# Side-chain changes in a minibinder for a Lachnospiraceae phosphatase

## The starting design

The starting design was a 75-residue minibinder, modelled with two helices lying against a serine/threonine protein phosphatase from Lachnospiraceae.

Target sequence: MLYIRGDTHRQFAGVRAFCAWKKTSKADILIITGDVGINGRNPQQDRILKQELQEFPITFFCLRGNHDRRPTALESYRETIRYGGLVYREEEFPDLLFAKNGETYELNGRKAFVIDGASSSDCTYRLEHGLPWWADEQLSEPERRHVEQQLALQGWKADLILSHTMPEKYIPKECLQRKRKTGNPDLSMEAWMNQLEEKTAYRKWYAGHWHVEKQVTDRMEILYQNFTEVEDG

Starting binder sequence: GEEFEELMEEFFELMREIRKQVDEIAERVIEKHKDDDGDDPKTLKMFFKFMMLFDKVFSEFEEIEEEFEDYVYYV

A model of the two together, with the target as the first chain:
Amino acid sequence: MLYIRGDTHRQFAGVRAFCAWKKTSKADILIITGDVGINGRNPQQDRILKQELQEFPITFFCLRGNHDRRPTALESYRETIRYGGLVYREEEFPDLLFAKNGETYELNGRKAFVIDGASSSDCTYRLEHGLPWWADEQLSEPERRHVEQQLALQGWKADLILSHTMPEKYIPKECLQRKRKTGNPDLSMEAWMNQLEEKTAYRKWYAGHWHVEKQVTDRMEILYQNFTEVEDG
Amino acid sequence: GEEFEELMEEFFELMREIRKQVDEIAERVIEKHKDDDGDDPKTLKMFFKFMMLFDKVFSEFEEIEEEFEDYVYYV
């Protein structure tokens, strides 16, 4: 089975109960569309959490969000091939996977293209106060060009698109208002994603980040805490 | 002030301890009912709903904790 949800923010009691209810196994995949919370501020606490998650009867297929450290910034991660594409994996936690930006994967009968990363709305505050913030949370220009190149190589066609944030034009107004109250959000990545959405023929697009459950078009859905079963194509 | 900050830190520690106890109870519930009712056990479905509620509460609590850290730093 292929399941998907949005941001977990280090809270996995619902995932554990879901696995027990559905009687999942390691052959089942849970996609988390970013802000997973397992690569954060404290490596020792993260390791304890990962030890617990590795025992869950499911494979985690995670996108990196703006509050997750990049796997490439951690010495424990290595690239390996899984599901027909490169993933970041730690040897100690083989079933806790992070997708690589601009890769396409075969996930239990569906092809999925990944666009990770987002901006934090409180970036200026965190920098001014010495709080943890990762300068590389958004995709760099070369990384955005890589996404474009990969989509062009597949003829600007995709089955599933998985992303952490989403095209600006479809972000609900109430979500934008909330972000503006907490700071000055950098929406340049979301504006760039408008162009990708206009150029790409896709069947379904799943995003997270905005902490709502909403179908914003007939083909695009924002996920948060609800679990969605992704049907075979 | 400083006294308010200490009291709020006590609340945050209490919430983390509550989360730990919720997780321990969850493990016991799952273990006790793992063999229930074939493919769609009603008890585990209800338990899933409770655990999703706690995840939502703790997510919101973490947001408040981050806001408090910002407040302390700004003052």
């Amino acid at each position: 089975m292929l399941y998907i949800r949005g941001d977990t923010h280090r809270q996995f009691a619902g995932v554990r109960a879901f696995c027990a209810w559905k009687k999942t196994s390691k052959a089942d995949i849970l996609i988390i569309t970013g802000d997973v919370g397992i690569n954060g501020r404290n490596p020792q606490q993260d390791r304890i959490l990962k030890q617990e998650l590795q025992e869950f009867p499911i494979t985690f297929f995670c996108l990196r969000g703006n509050h997750d450290r990049r796997p490439t910034a951690l010495e424990s991660y290595r690239e390996t091939i899984r599901y027909g594409g490169l993933v970041y994996r730690e040897e100690e936690f083989p079933d806790l996977l992070f997708a690589k930006n601009g890769e396409t994967y075969e996930l239990n009968g569906r092809k999925a293209f990944v666009i990770d990363g987002a901006s934090s709305s409180d970036c200026t505050y965190r920098l001014e106060h010495g709080l943890p913030w990762w300068a590389d949370e958004q995709l760099s220009e070369p990384e955005r060009r890589h996404v474009e190149q990969q989509l062009a190589l597949q003829g600007w066609k995709a089955d599933l698109i998985l992303s952490h944030t989403m095209p600006e034009k479809y972000i609900p107004k109430e979500c934008l208002q909330r972000k503006r109250k907490t700071g000055n959000p950098d929406l340049s990545m979301e504006a760039w994603m408008n162009q990708l959405e206009e150029k790409t023929a896709y069947r379904k697009w799943y995003a997270g980040h905005w902490h709502v459950e909403k179908q914003v078009t007939d083909r695009m859905e924002i996920l948060y805490q609800n679990f969605t079963e992704v049907e075979d194509g | 002030g400083e006294e308010f900050e200490e009291l709020m830190e006590e609340f945050f520690e209490l919430m983390r301890e509550i989360r730990k106890q919720v997780d321990e109870i969850a493990e016991r519930v799952i273990e006790k009912h793992k063999d229930d009712d074939g493919d769609d056990p009603k008890t585990l479905k209800m338990f899933f709903k409770f655990m999703m509620l706690f995840d939502k509460v703790f997510s919101e609590f973490e947001e408040i904790e981050e806001e408090f850290e910002d407040y302390v730093y700004y003052v």

All structures and shifts in binding came from prediction, not measurement.

Helix 2 supplied most of the interface. Its L44, F47, F48 and M51 covered the target helix spanning A13 to W21, while D55 hydrogen-bonded to the backbone of target A13 and G14. Further along, binder E62 bonded to target Q11, and E66 formed a salt bridge with target R126. From helix 1, E27 paired with target R16.

## D55->V + D70->L

Predicted binding was essentially unchanged by D55->V + D70->L. Valine gave up the bonds to target A13 and G14 and lay against Q225, while leucine met target Y125. The binder shifted, and new hydrogen bonds to target Q225 and Y125 may have compensated. Neither change was kept.

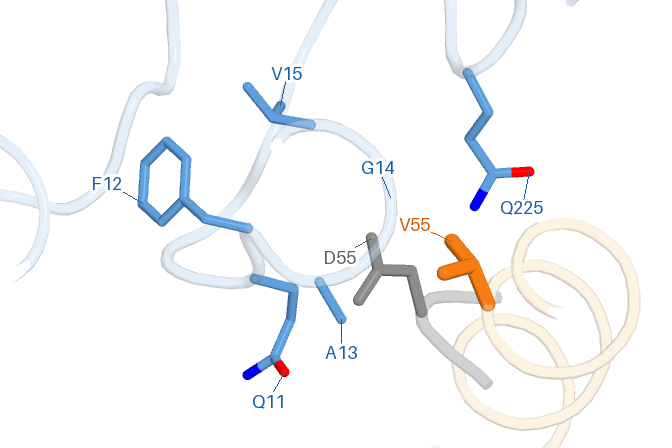
D55->V near target A13, G14 and Q225, with the old side chain gray, the new orange and target residues blue. Only one of the repeated predictions is pictured each time, with dashes for its possible hydrogen bonds; a bond that most other predictions lack is treated as absent in the text.

## I30->Y + E66->D

The candidate I30->Y + E66->D ranked level with the start and was set aside. Tyrosine retained isoleucine's contacts with target R16 and A20 and also reached P57. The shorter aspartate lost the salt bridge to target R126, so gain and loss may have cancelled.

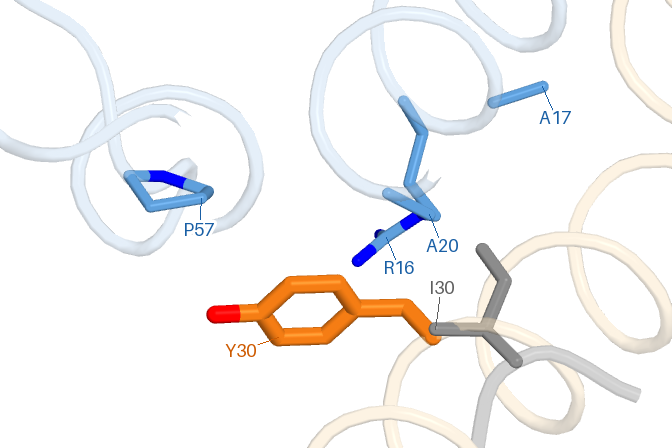
I30->Y beside target R16, A20 and P57.

## L44->D + F58->Q + S59->E

With L44->D + F58->Q + S59->E, predicted binding was far weaker, and the start was retained. No reliable bound arrangement emerged. Leucine had covered target A20 and W21, a nonpolar patch probably unsuited to a charge, although the other changes, both near target Q11, may have contributed.

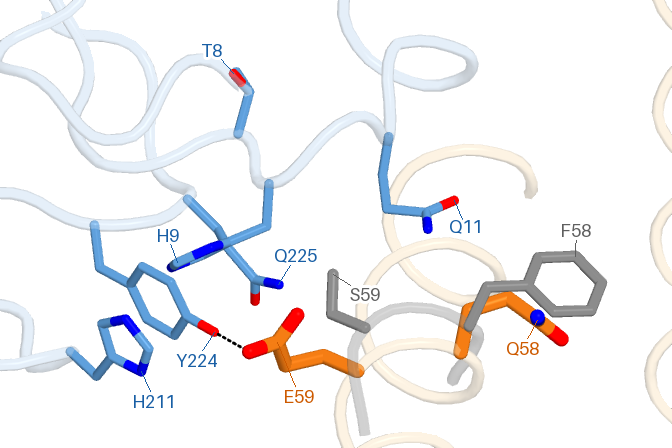
S59->E and F58->Q near target H9, Q11 and Y224.

## R19->E + E27->I + D55->N

R19->E + E27->I + D55->N ranked far worse and was discarded. The original residues had bonded to target Q11, R16 and the A13–G14 backbone, respectively. Disturbing these polar anchors together may have been too costly, but the candidate's placement was too uncertain to interpret.

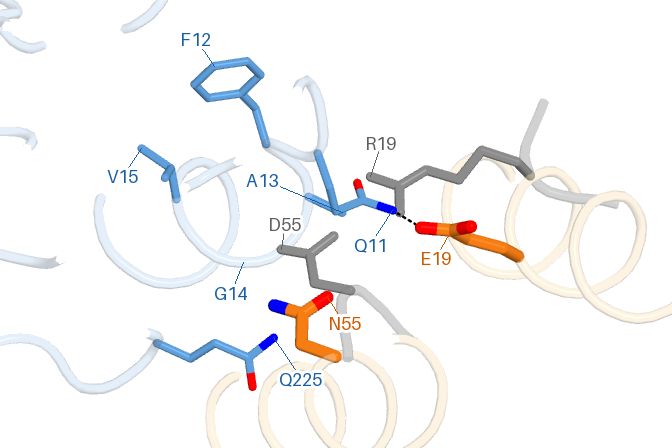
D55->N and R19->E near target Q11, A13 and G14.

## D36->E + K45->L + M51->D + Y73->H

A far weaker binder was expected from D36->E + K45->L + M51->D + Y73->H, so the start stood. The candidate could not be placed with confidence. Methionine had covered target A13 and A17, and burying a carboxylate against these alanines was a plausible, though unisolated, cause.

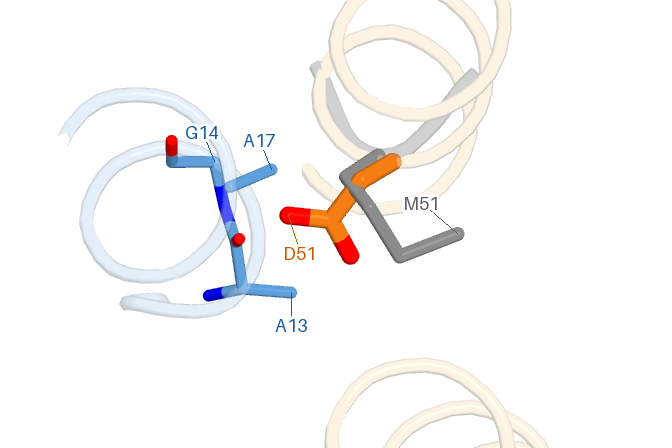
M51->D, overlaid on the earlier pose, beside target A13 and A17.

## K56->L + Y73->R

K56->L + Y73->R strengthened predicted binding, giving a new best design so far. Lysine had rested on target Q225, whereas leucine also reached Y224, whose ring offers a suitable nonpolar surface. The backbone of binder M52 gained a bond to target Q225. Position 73 only grazed target H129 before and after, suggesting, without proving, that leucine mattered more.

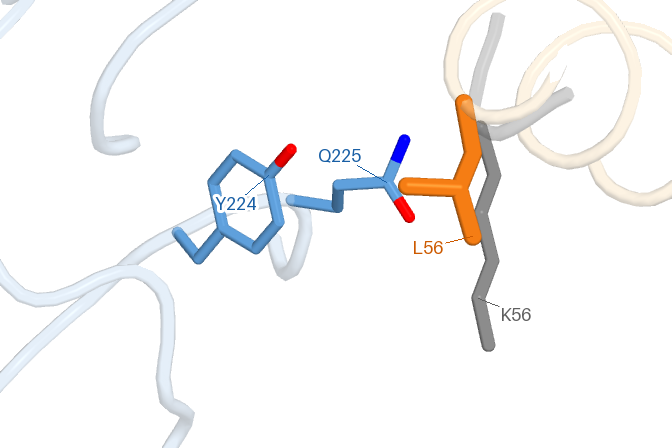
K56->L beside target Y224 and Q225.

## L44->Q + L56->F + E66->D

Against that design, L44->Q + L56->F + E66->D ranked worse and was dropped. Polar glutamine kept target W21 but lost A20, phenylalanine kept target Q225 but lost Y224, and aspartate again failed to reach target R126. Since E66->D had appeared earlier without net cost, the reduced packing seemed the likelier explanation.

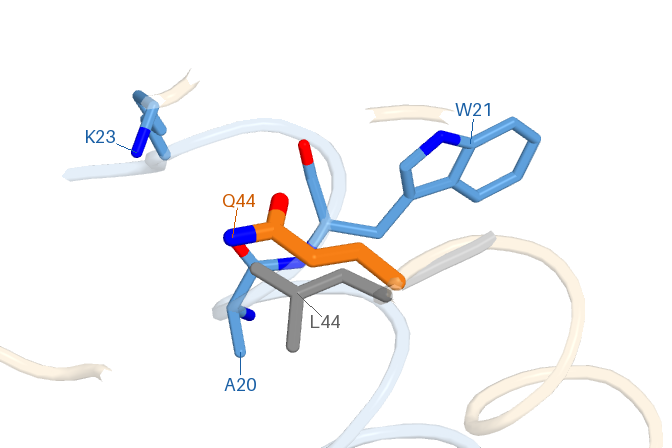
L44->Q beside target A20 and W21.

## D37->F + F48->R + E60->Y + E63->K

Predicted binding became far weaker with D37->F + F48->R + E60->Y + E63->K, which was rejected. No dependable complex was obtained. Of the replaced residues, only F48 had been closely engaged, among target G14, A17, F18, W21 and F227. This largely hydrophobic site probably could not accommodate arginine's charge.

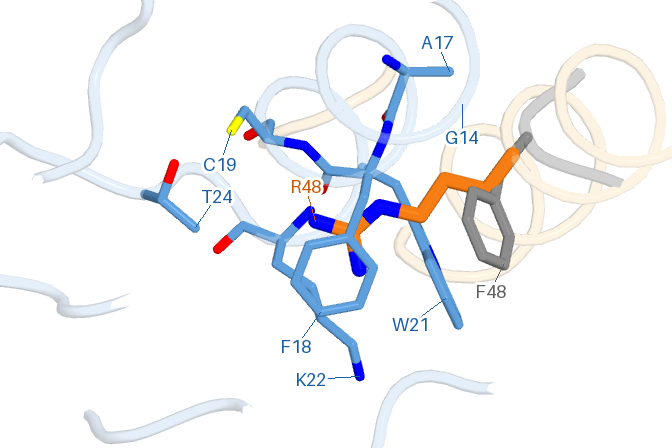
F48->R, overlaid on the earlier pose, near target A17, F18 and W21.

## E62->D + D70->A

E62->D + D70->A ranked better and was carried forward. Aspartate preserved the hydrogen bond to target Q11 and added a salt bridge with target R41. Alanine traded target Y125 for H129 while staying against L131, a fitting neighbour for a methyl group. Binder R73 gained a bond to the backbone of target G130, although binder R19 lost its bond to target Q11.

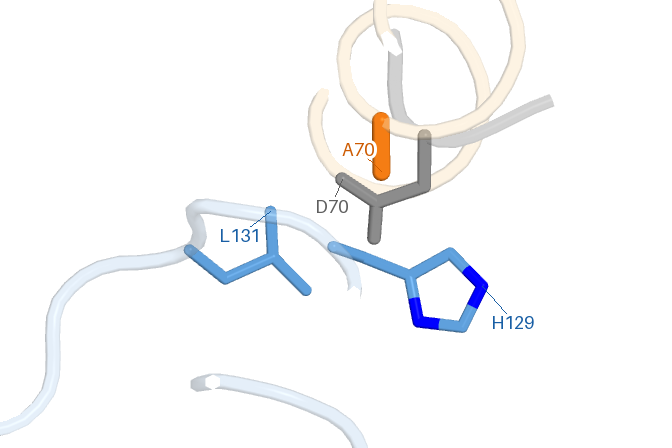
D70->A near target H129 and L131, with the old binder overlaid on the new pose.

## R19->K + M52->Q + S59->I + Y74->K

R19->K + M52->Q + S59->I + Y74->K was expected to be a stronger binder and became the best design so far. K19 restored the bond to target Q11, and isoleucine settled against target H9 and Q11, which serine had only brushed. Glutamine exchanged methionine's packing for a bond to the backbone of target Q225. The gains apparently outweighed lost packing, including that of binder Y74 against target E128 and H129.

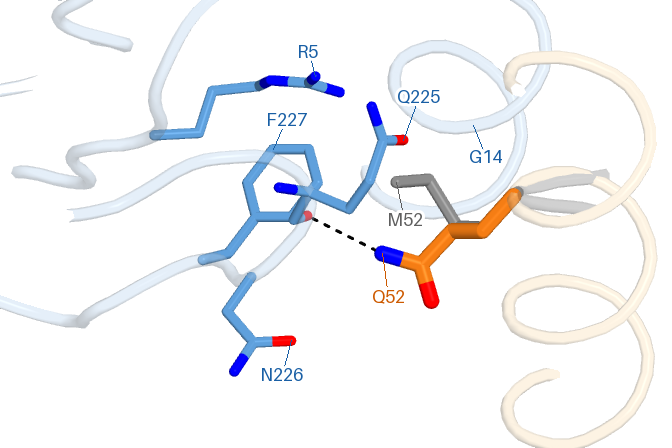
M52->Q near target G14, Q225 and F227.

## M51->F + Q52->Y + F58->Y + R73->L

The combination M51->F + Q52->Y + F58->Y + R73->L ranked far worse and went no further. All the new rings contacted the target, but leucine lost the bond to target G130. Binder F47, F48 and D62 also lost contacts with target A17, G14 and Q11, respectively. Crowding was possible, though the contacts did not clearly explain so large a decline.

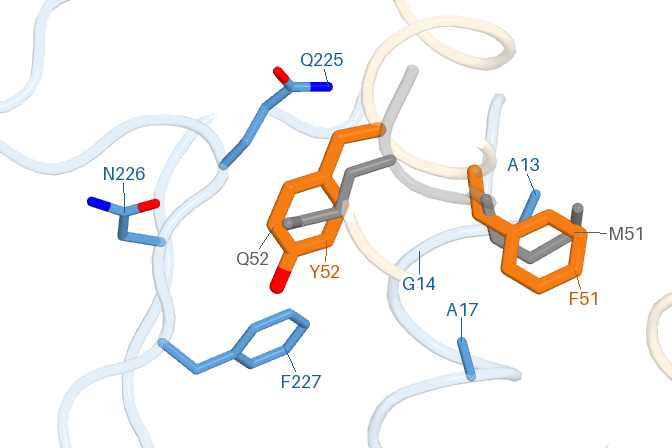
Q52->Y and M51->F near target A13, A17, Q225 and F227.

## K45->E + I59->T + E66->Q + E67->V

K45->E + I59->T + E66->Q + E67->V made little difference to predicted binding and was not adopted. Glutamate lay against target W21 as lysine had. The smaller threonine kept only target H9, and bonds from binder K19 and D62 to target Q11 disappeared. Valine's new packing against target H129 and L131 may have offset this.

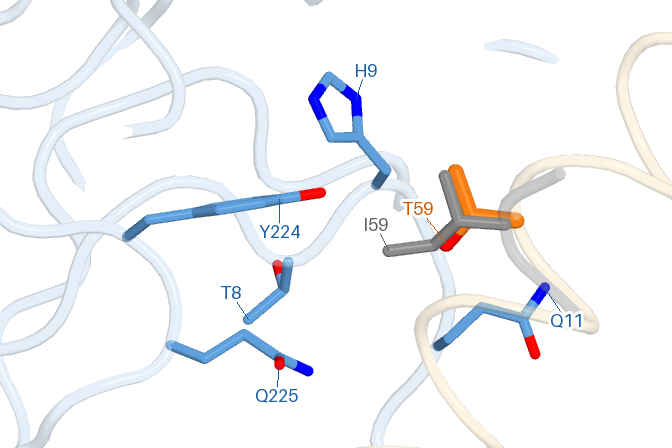
I59->T beside target H9 and Q11.

## D55->H + E66->W

Far weaker predicted binding followed D55->H + E66->W, and both changes were discarded. Histidine lost aspartate's backbone bonds at the start of the target helix, where exposed amides suit a small acid. The binder moved, and tryptophan's added contacts with target R41, G130 and P132 evidently did not compensate. Valine had been tolerated at position 55, so histidine's bulk, or the tryptophan itself, may have mattered beyond the lost bonds.

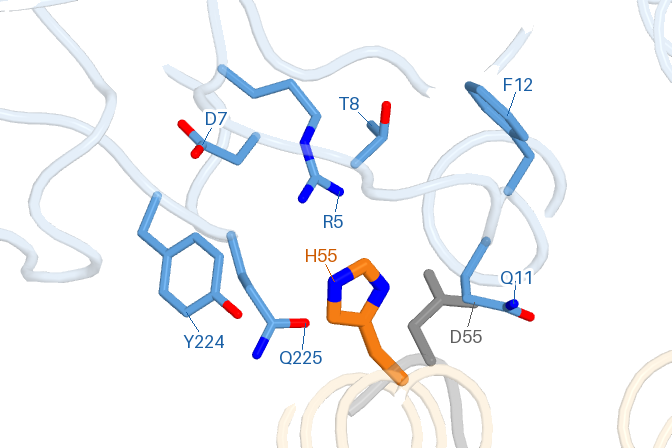
D55->H near target T8, Q11 and Q225.

## V22->T + K45->E + F47->L + Q52->K

V22->T + K45->E + F47->L + Q52->K ranked about the same, leaving the best design so far in place. Position 22 made no lasting target contact, and glutamate and leucine preserved packing against target W21 and A17. Lysine replaced the bond to target Q225 with one to N226, perhaps an even exchange.

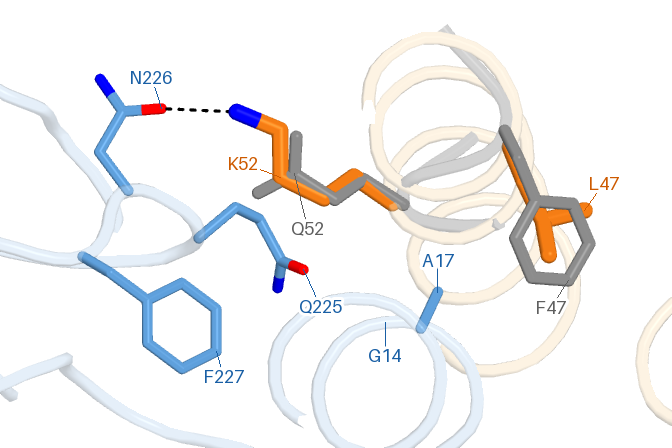
Q52->K and F47->L near target A17, Q225 and N226.

## D35->G + P41->E + E67->Y

Predicted binding was stronger with D35->G + P41->E + E67->Y, and all were kept. The binder's loop now engaged target K23 through the backbones of K34 and G35 and a salt bridge from D36. Glycine's flexibility may have allowed this, as positions 41 and 67 still only skimmed target W21 and Y125.

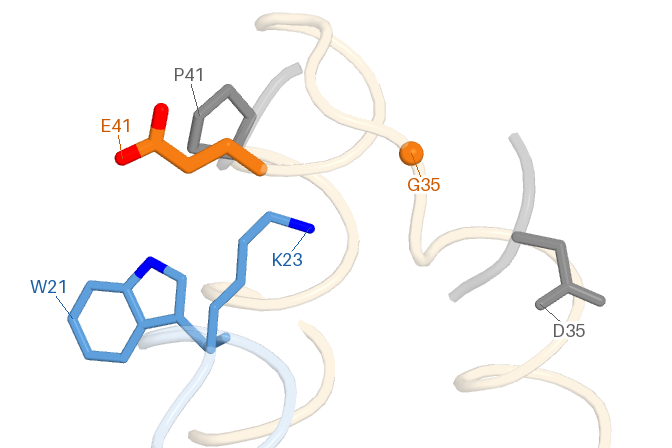
P41->E and D35->G near target W21 and K23.

## L44->Y + L56->N

L44->Y + L56->N was expected to be a weaker binder and was not retained. Tyrosine still covered target A20 and W21, but asparagine gave up packing against target Y224 and Q225 for a hydrogen bond to the latter. Binder K34 and D36 also released target K23. These losses probably outweighed new bonds to target W21 and F12.

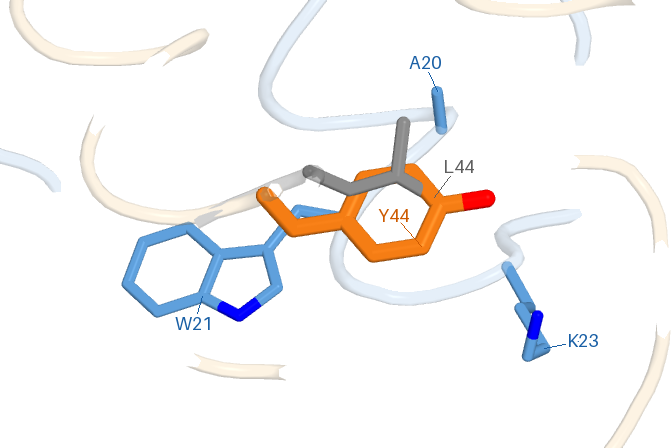
L44->Y beside target A20, W21 and K23.

## The final design and the target's preferences

The best design overall carried R19->K + D35->G + P41->E + M52->Q + K56->L + S59->I + E62->D + E67->Y + D70->A + Y73->R + Y74->K. It ranked far better than the start, with a confidently predicted interface.

Final binder sequence: GEEFEELMEEFFELMREIKKQVDEIAERVIEKHKGDDGDDEKTLKMFFKFMQLFDLVFIEFDEIEEYFEAYVRKV

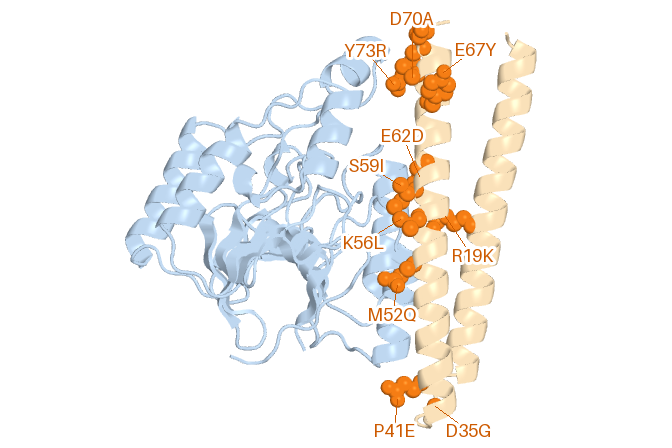
The final complex, with the target pale blue, the binder pale orange and side chains differing from the start as orange spheres.

The predictions favored a hydrophobic core of binder L44, F48 and M51 over target A13 to W21, extended by aliphatic L56 against target Y224 and I59 against target H9 and Q11. Around it, they favored small acids at binder positions 55 and 62, facing the target's A13–G14 backbone and R41, and longer glutamates at 27 and 66, reaching target R16 and R126. Hydrogen-bonding residues at binder positions 19, 52 and 73, alanine at 70 and a flexible, acidic loop beside target K23 completed the pattern.

Binder position 45 tolerated either charge, and 47 accepted leucine. Candidates ranked worse when they put charge into the core, polar amides at 44 or 56, or bulky rings at 51, 52 or 55. Because changes always came in groups, each of these preferences remained an inference.